How does a binder cover a surface where greasy and polar groups lie side by side? Burying nonpolar side chains usually pays, but polar groups stripped of water need new partners. This site poses both problems, with a short helix and aromatic strand residues set among loops rich in polar side chains.

The target is a CheW-like domain-containing protein from Thermodesulfobacterium, possibly a single domain of it: MKRIGSLQNFITVLPSNEKFLVLIDYPQLIDLEKLLKVKLGVTHEKKKRPAILWKEAEESKEFFYLVFLTASKKTSVSVDLDFCPNKNSLCKKFWFYRNSYVFQTLDQKLLAVKIKDVALISKIIYCGFCEDLDHLNKMNFIEI

The starting binder is a nanobody: EVQLVESGGGLVQAGGSLRLSCVASGITLRRNLLAWYRQPPGNERDWVATIYKSNTDYADSVKGRFTVSRDNAKNTLYLQMNSLEPEDTATYYCWDLNNDIWGQGTLVTVSS

This is the structural model for those sequences.
């Protein structure tokens, strides 16, 4: 299947260490559920999940970080979405949530992912720039 | 009203150059994720270039020949196209991803 224009083409131009609010679309969530061996609650009716995305250069390689969010269950790490003030219309339904929490798997791990291959995140909807989320840098990342 | 309007397309001989403009009204392009796409006749839209702040990236087929840039004072996105080839023939579109709006397109025809 030939790759056409997508949000994937924006990840490479994002500055290092800047954080963005994104939505991860249904096909991508299905692939990530399989790869990470987790349940993200993906159904035909619940087709998108918010996340915080950033990249960091390590030596000669770029790595991408993805921290999954939920509003439905409090966890030990929160994200105040008021720090992502410039949200676009594609993400308008998330403008109402002041707080989200890092998603927690059934085995009680916080779902924070370090991605070596950008092809693994092919369907990302850009929402907006975020500030003051450096506390996410210290999470224990699942590498894929 | 929020609009993106492309201009600068036309007929050009292979090896020639064109500069496309995408002028925004009703929104500010500063700090937006902006892109150029093109749709060759009878085909789907293909990514051409992306710009965010000073960072740019290009499709392999246009690297070294095309340059994307932005003039914040004029609220305008540019695509400088050099060394044009017949396969560059397409309708070119600008896209503001922050607002999820597209321009109407401008046709570029490259004759051999």
């Amino acid at each position: 299947m030939k790759r056409i224009g997508s949000l994937q083409n924006f990840i490479t131009v994002l500055p290092s260490n800047e954080k963005f609010l994104v939505l991860i679309d249904y096909p991508q969530l299905i692939d990530l559920e399989k790869l990470l061996k987790v349940k993200l609650g993906v159904t035909h009716e619940k087709k998108k999940r918010p996340a915080i995305l950033w990249k960091e250069a390590e030596e000669s390689k770029e790595f991408f970080y993805l921290v999954f969010l939920t509003a439905s269950k409090k966890t030990s790490v929160s994200v105040d979405l008021d720090f992502c003030p410039n949200k676009n219309s594609l993400c308008k339904k998330f403008w109402f949530y002041r707080n989200s929490y890092v998603f927690q798997t059934l085995d009680q791990k916080l779902l924070a992912v370090k991605i070596k291959d950008v092809a693994l995140i092919s369907k990302i909807i850009y929402c907006g720039f975020c500030e003051d989320l450096d506390h996410l840098n210290k999470m224990n990342f699942i590498e894929i | 009203e929020v609009q993106l309007v492309e201009s600068g397309g036309g007929l050009v001989q292979a090896g020639g150059s064109l500069r496309l403009s995408c002028v925004a009204s009703g929104i500010t392009l500063r700090r937006n994720l902006l892109a150029w796409y093109r749709q060759p006749p009878g085909n789907e839209r293909d990514w051409v270039a992306t710009i965010y702040k000073s960072n740019t990236d290009y499709a392999d087929s246009v690297k070294g020949r095309f340059t994307v840039s932005r003039d914040n004072a004029k609220n305008t996105l540019y695509l400088q196209m050099n060394s044009l080839e017949p396969e560059d023939t397409a309708t070119y579109y600008c896209w503001d991803l922050n607002n999820d709006i597209w321009g109407q397109g401008t046709l570029v025809t490259v004759s051999s």

All structures here are modeled, so read every effect on binding as a prediction, not a measurement. Numbering runs sequentially along each chain rather than by an antibody scheme. Each variant is compared with the baseline, the best design so far.

## Arginine at 55

What happens when asparagine 55, in the binder's CDR2 loop, is mutated to arginine? Predicted binding is much weaker. Asn55 rests against the target's helical Val13 and hydrogen-bonds to its backbone, whereas the variant has no reliable pose. Arginine may be too long for such a close fit.

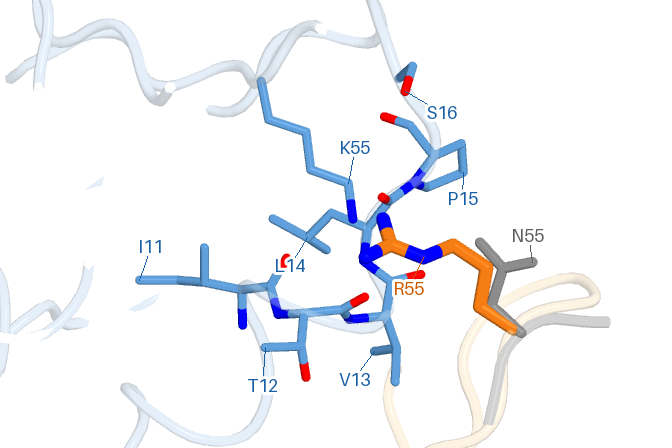
Asparagine 55 to arginine, overlaid on the baseline pose near target Val13, with the old side chain gray, the new one orange and target residues blue. Throughout, dashed lines are the polar contacts of just the one model drawn; the text follows the consensus of the predictions, so the two can differ.

## Tryptophan at 52

How does tyrosine 52 to tryptophan, also in CDR2, fare? It is predicted to be very damaging. Tyr52 lies against the target's Val13, Pro15 and Phe20, and with tryptophan the complex cannot be modeled confidently. The larger ring probably fits this nonpolar patch poorly.

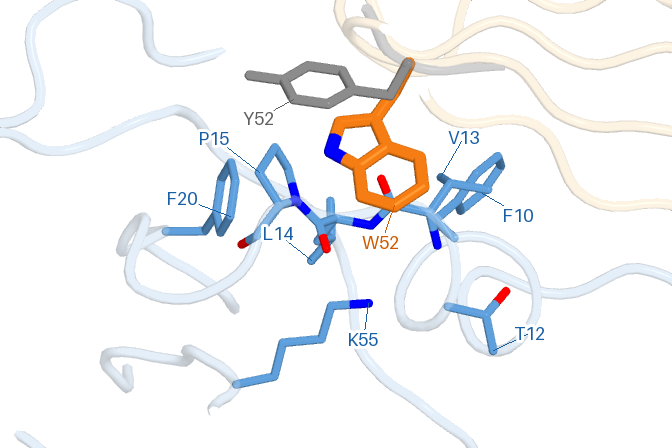
Tyrosine 52 to tryptophan, overlaid on the baseline pose near target Val13, Pro15 and Phe20.

## Serine at 98

What does asparagine 98 to serine do in CDR3? Predicted affinity increases, and this variant becomes the baseline. Asn98 leans on the target's Tyr126, while serine only grazes Asn86, Asn88 and Tyr126. The contacts do not explain the gain, though a smaller side chain may relieve crowding.

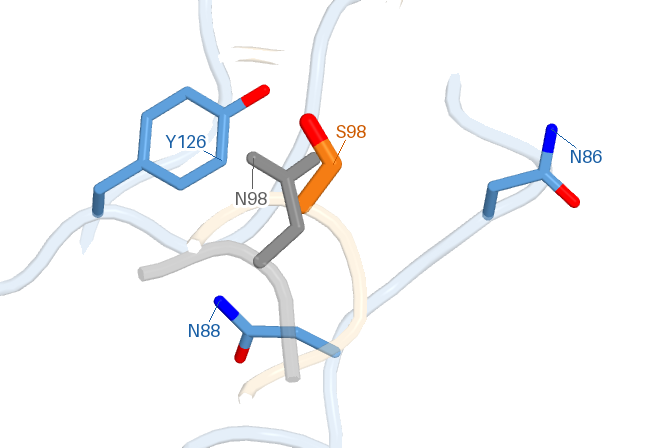
Asparagine 98 to serine, with target Asn86, Asn88 and Tyr126.

## Tyrosine at 33, phenylalanine at 55

What comes of pairing leucine 33 to tyrosine, in CDR1, with asparagine 55 to phenylalanine? The variant is a far poorer predicted binder. Leu33 meets the target's Phe10 and Tyr126, and Asn55 bonds to the Val13 backbone, which a phenylalanine side chain cannot do. No dependable pose emerges, and either mutation could be responsible.

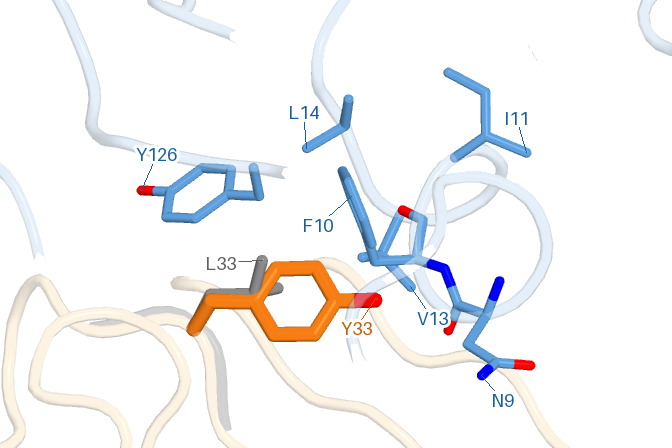
Leucine 33 to tyrosine, overlaid on the baseline pose near target Phe10 and Tyr126.

## Serine at 57

What is the effect of aspartate 57 to serine, beside CDR2's other polar residues? Predicted affinity decreases sharply. Asp57 touches and hydrogen-bonds to the target's helical Thr12, but the variant's placement is uncertain. Serine, shorter and uncharged, may be unable to reproduce that bond.

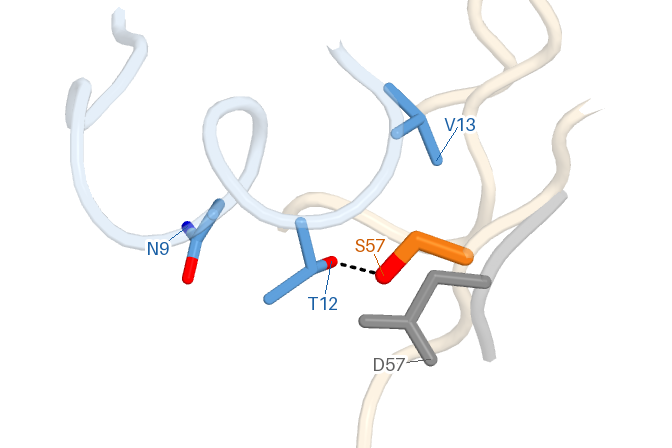
Aspartate 57 to serine, with target Asn9, Thr12 and Val13.

## Threonine at 57, histidine at 98

What about aspartate 57 to threonine together with serine 98 to histidine? The pair is predicted to be very harmful. It replaces both the partner of the target's Thr12 and the small residue near Tyr126, leaving no trustworthy pose. Given the result with serine at 57, losing the carboxylate could suffice, so histidine cannot be judged separately.

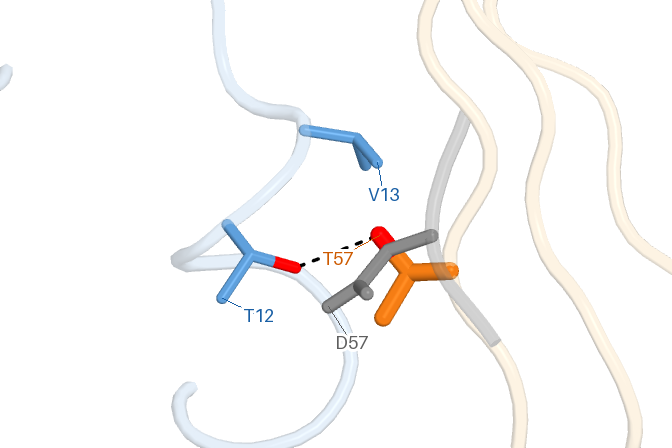
Aspartate 57 to threonine, with target Thr12 and Val13.

## Methionine at 33

How does leucine 33 to methionine compare? It gives a better predicted binder and is carried forward. Methionine keeps leucine's contacts with the target's Phe10 and Tyr126 and also reaches Val13, perhaps because an unbranched, flexible chain adapts to the surface. The binder's Arg31 gains contact with Phe129, although its Thr50 and Leu97 leave Phe10 and its Tyr37 loses a hydrogen bond to Asn9.

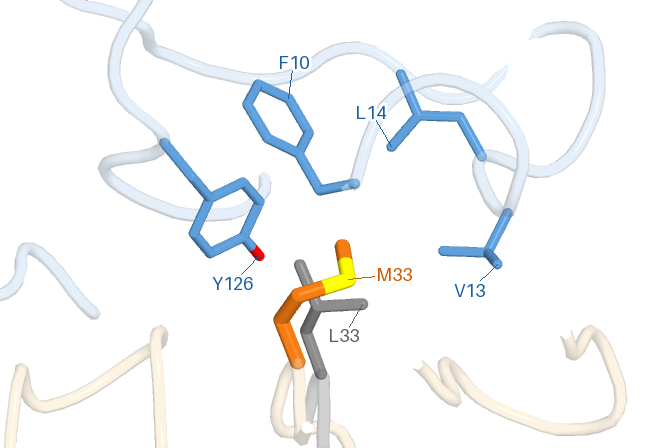
Leucine 33 to methionine, with target Phe10, Val13, Leu14 and Tyr126.

## Isoleucine at 100

What follows from aspartate 100 to isoleucine, in CDR3? Predicted binding is far weaker. Asp100 hydrogen-bonds to the target's Ser89 and touches Leu90. Isoleucine's side chain cannot form that bond, which may matter in this baseline, but without a credible pose the cause stays unclear.

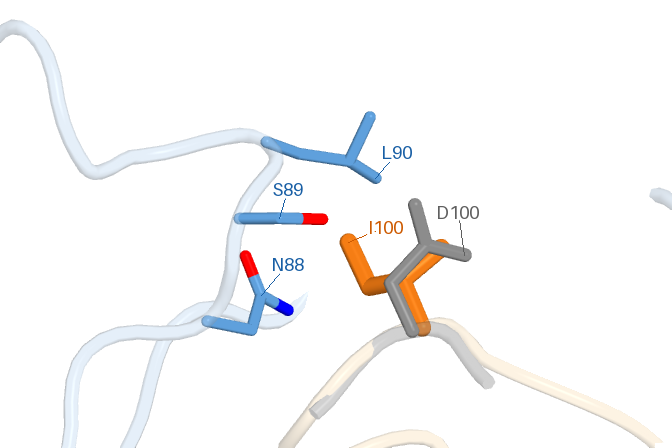
Aspartate 100 to isoleucine, overlaid on the baseline pose near target Asn88, Ser89 and Leu90.

## Asparagine at 31

Where does arginine 31 to asparagine, in CDR1, lead? Predicted affinity decreases greatly. Arg31 lies on the target's Phe129 and forms a salt bridge with Glu131, while the short, neutral asparagine holds no lasting contact. New contacts from the binder's Glu44 to Met1 and Thr50 to Phe10 apparently fail to compensate.

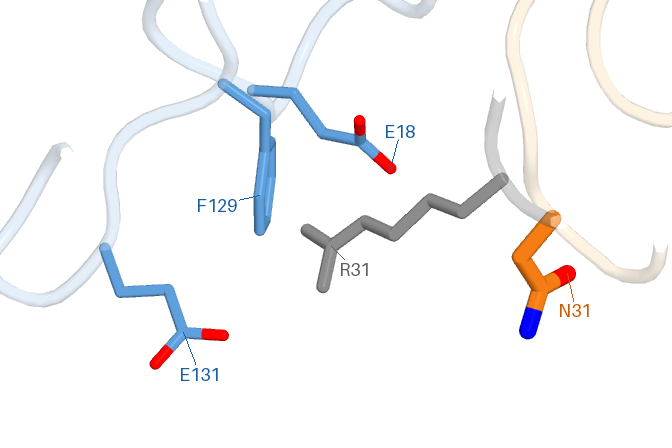
Arginine 31 to asparagine, with target Glu18, Phe129 and Glu131.

## Serine at 52

What does tyrosine 52 to serine bring? This mutation is predicted to be highly damaging. In the current baseline, Tyr52 covers the target's Val13, Pro15 and Phe20 and hydrogen-bonds to Glu18, and with serine no convincing pose remains. Since tryptophan also fares badly, the site seems to suit tyrosine's particular size and hydroxyl placement.

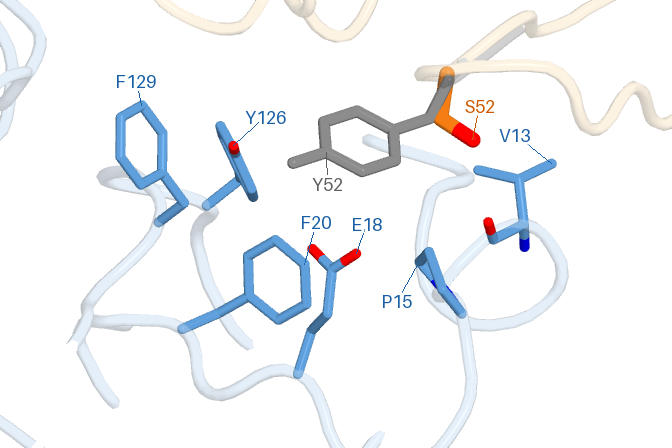
Tyrosine 52 to serine, overlaid on the baseline pose near target Val13, Pro15, Glu18 and Phe20.

## Tyrosine at 97

How does the binder respond to leucine 97 to tyrosine, in CDR3? Predicted binding is weaker. Leu97 touches the target's Gln8 and bonds through its backbone to Asn88. Tyrosine keeps that bond, meets Gly5, Phe10 and Tyr126, and hydrogen-bonds to the backbones of Gly5 and Tyr126. The binder's Met33 trades Val13 for Leu14 and Phe20, and its Ala35 reaches Phe10. These richer contacts do not account for the decline.

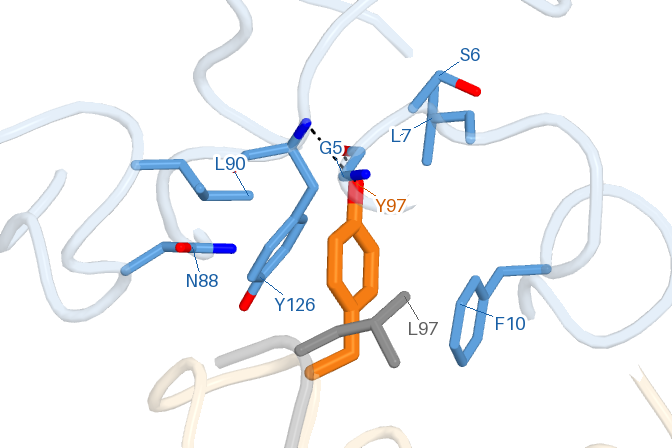
Leucine 97 to tyrosine, with target Gly5, Phe10, Asn88 and Tyr126.

## Lysine at 31

What results from arginine 31 to lysine? The variant is a much poorer predicted binder. Although still positive, lysine keeps no stable hold on the target's Phe129 or Glu131, and the binder's Leu97 loses its backbone bond to Asn88. Charge alone seems insufficient: arginine's longer reach and flat guanidinium group probably let it serve both a ring and a carboxylate.

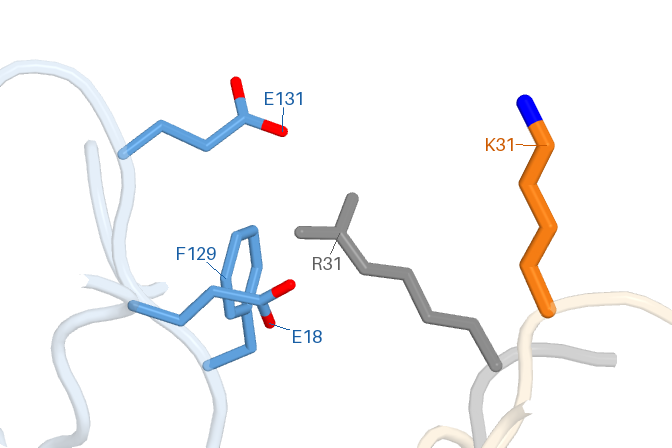
Arginine 31 to lysine, with target Glu18, Phe129 and Glu131.

## Threonine at 31, alanine at 95

How do arginine 31 to threonine and tryptophan 95 to alanine, in CDR3, act together? They are predicted to be severely harmful. The mutations remove the arginine that engages the target's Phe129 and Glu131 and the ring that touches Gln8, and the pose becomes unreliable. Other replacements of Arg31 are costly alone, so Trp95's importance remains unresolved.

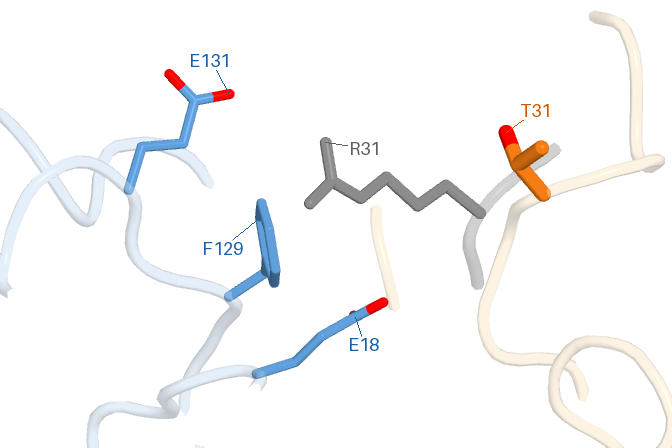
Arginine 31 to threonine, with target Glu18, Phe129 and Glu131.

## Proline at 50, isoleucine at 100

What happens when threonine 50 to proline, in CDR2, accompanies aspartate 100 to isoleucine? The combination is predicted to be advantageous, and both mutations enter the baseline. Proline gives up threonine's hydrogen bond to the target's Asn9 backbone, keeps Val13 and adds Phe10. Isoleucine loses the Ser89 bond but nestles against Ile4, Asn88 and Leu90. The binder's Met33 shifts from Val13 to Leu14 and Phe20, and its Ala35 meets Phe10.

Isoleucine alone is predicted to be very damaging in the same background, so proline changes its fate, perhaps by reseating the binder. Proline is never tested alone.

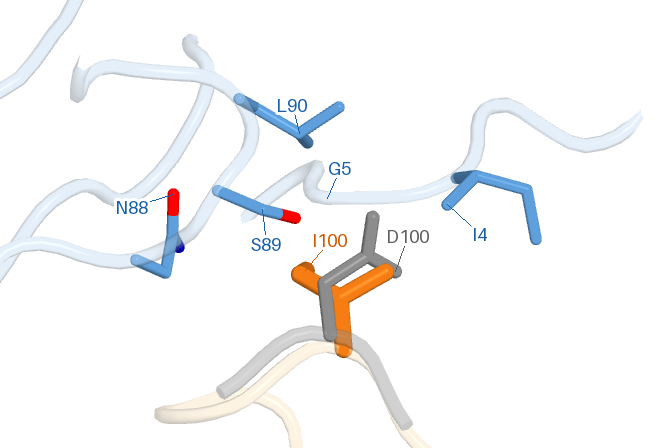
Aspartate 100 to isoleucine, with target Ile4, Asn88, Ser89 and Leu90.

## Phenylalanine at 97

What does leucine 97 to phenylalanine do? Predicted affinity decreases steeply. Leu97 now sits against the target's Gly5, Phe10 and Tyr126. Phenylalanine retains these contacts and adds Ser6, but the backbone bond to Asn88 disappears. Tyrosine keeps that bond and still falls short of its own baseline, so aromatic bulk may be the shared problem.

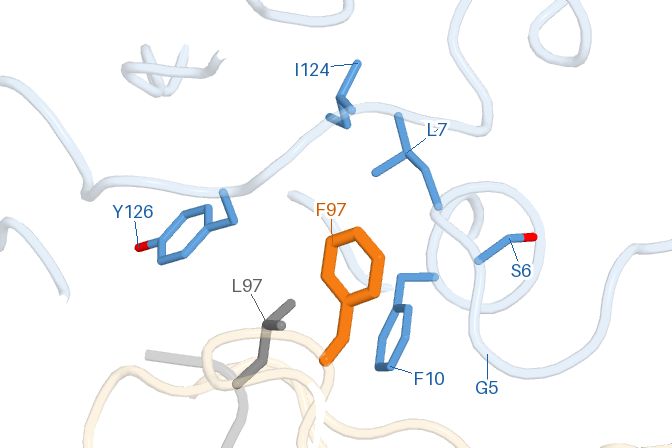
Leucine 97 to phenylalanine, with target Gly5, Ser6, Phe10 and Tyr126.

## What the target wants

The best design carries Met33, Pro50, Ser98 and Ile100. It is a far better predicted binder than the start, and its interface is modeled with confidence: EVQLVESGGGLVQAGGSLRLSCVASGITLRRNMLAWYRQPPGNERDWVAPIYKSNTDYADSVKGRFTVSRDNAKNTLYLQMNSLEPEDTATYYCWDLSNIIWGQGTLVTVSS

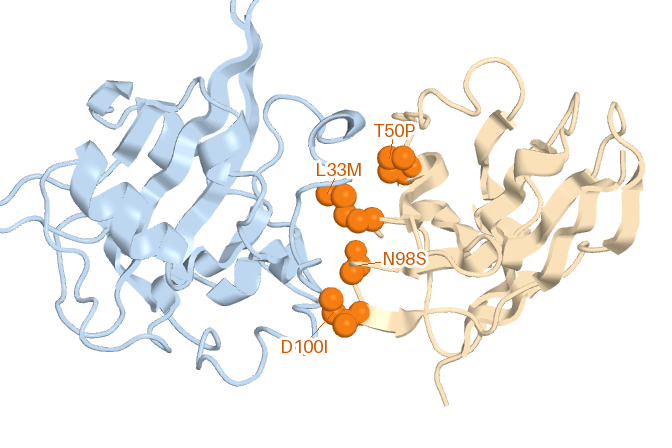
The final complex, with the target pale blue, the binder pale orange and side chains that differ from the start as orange spheres.

The predictions favor a nonpolar center around the target's Phe10 and Tyr126, with flexible methionine at binder position 33 and leucine at 97. Pro50 and Ile100 are favored as a pair, covering Phe10 and Val13 on one side and Ile4 and Leu90 on the other.

Around that center, they favor specific polar partners: Arg31 for the target's Phe129, Glu18 and Glu131, Tyr52 for Pro15, Phe20 and Glu18, Asn55 for the Val13 backbone, and Asp57 for Thr12. A small serine suits position 98. The binder's Lys53 also pairs with Glu18, and its framework Tyr37 and Trp47 meet Asn9, though these go untested.

The models argue against replacing Arg31 even with lysine, resizing Tyr52, enlarging Asn55, removing the carboxylate at 57, placing an aromatic ring at 97, or introducing Ile100 without Pro50.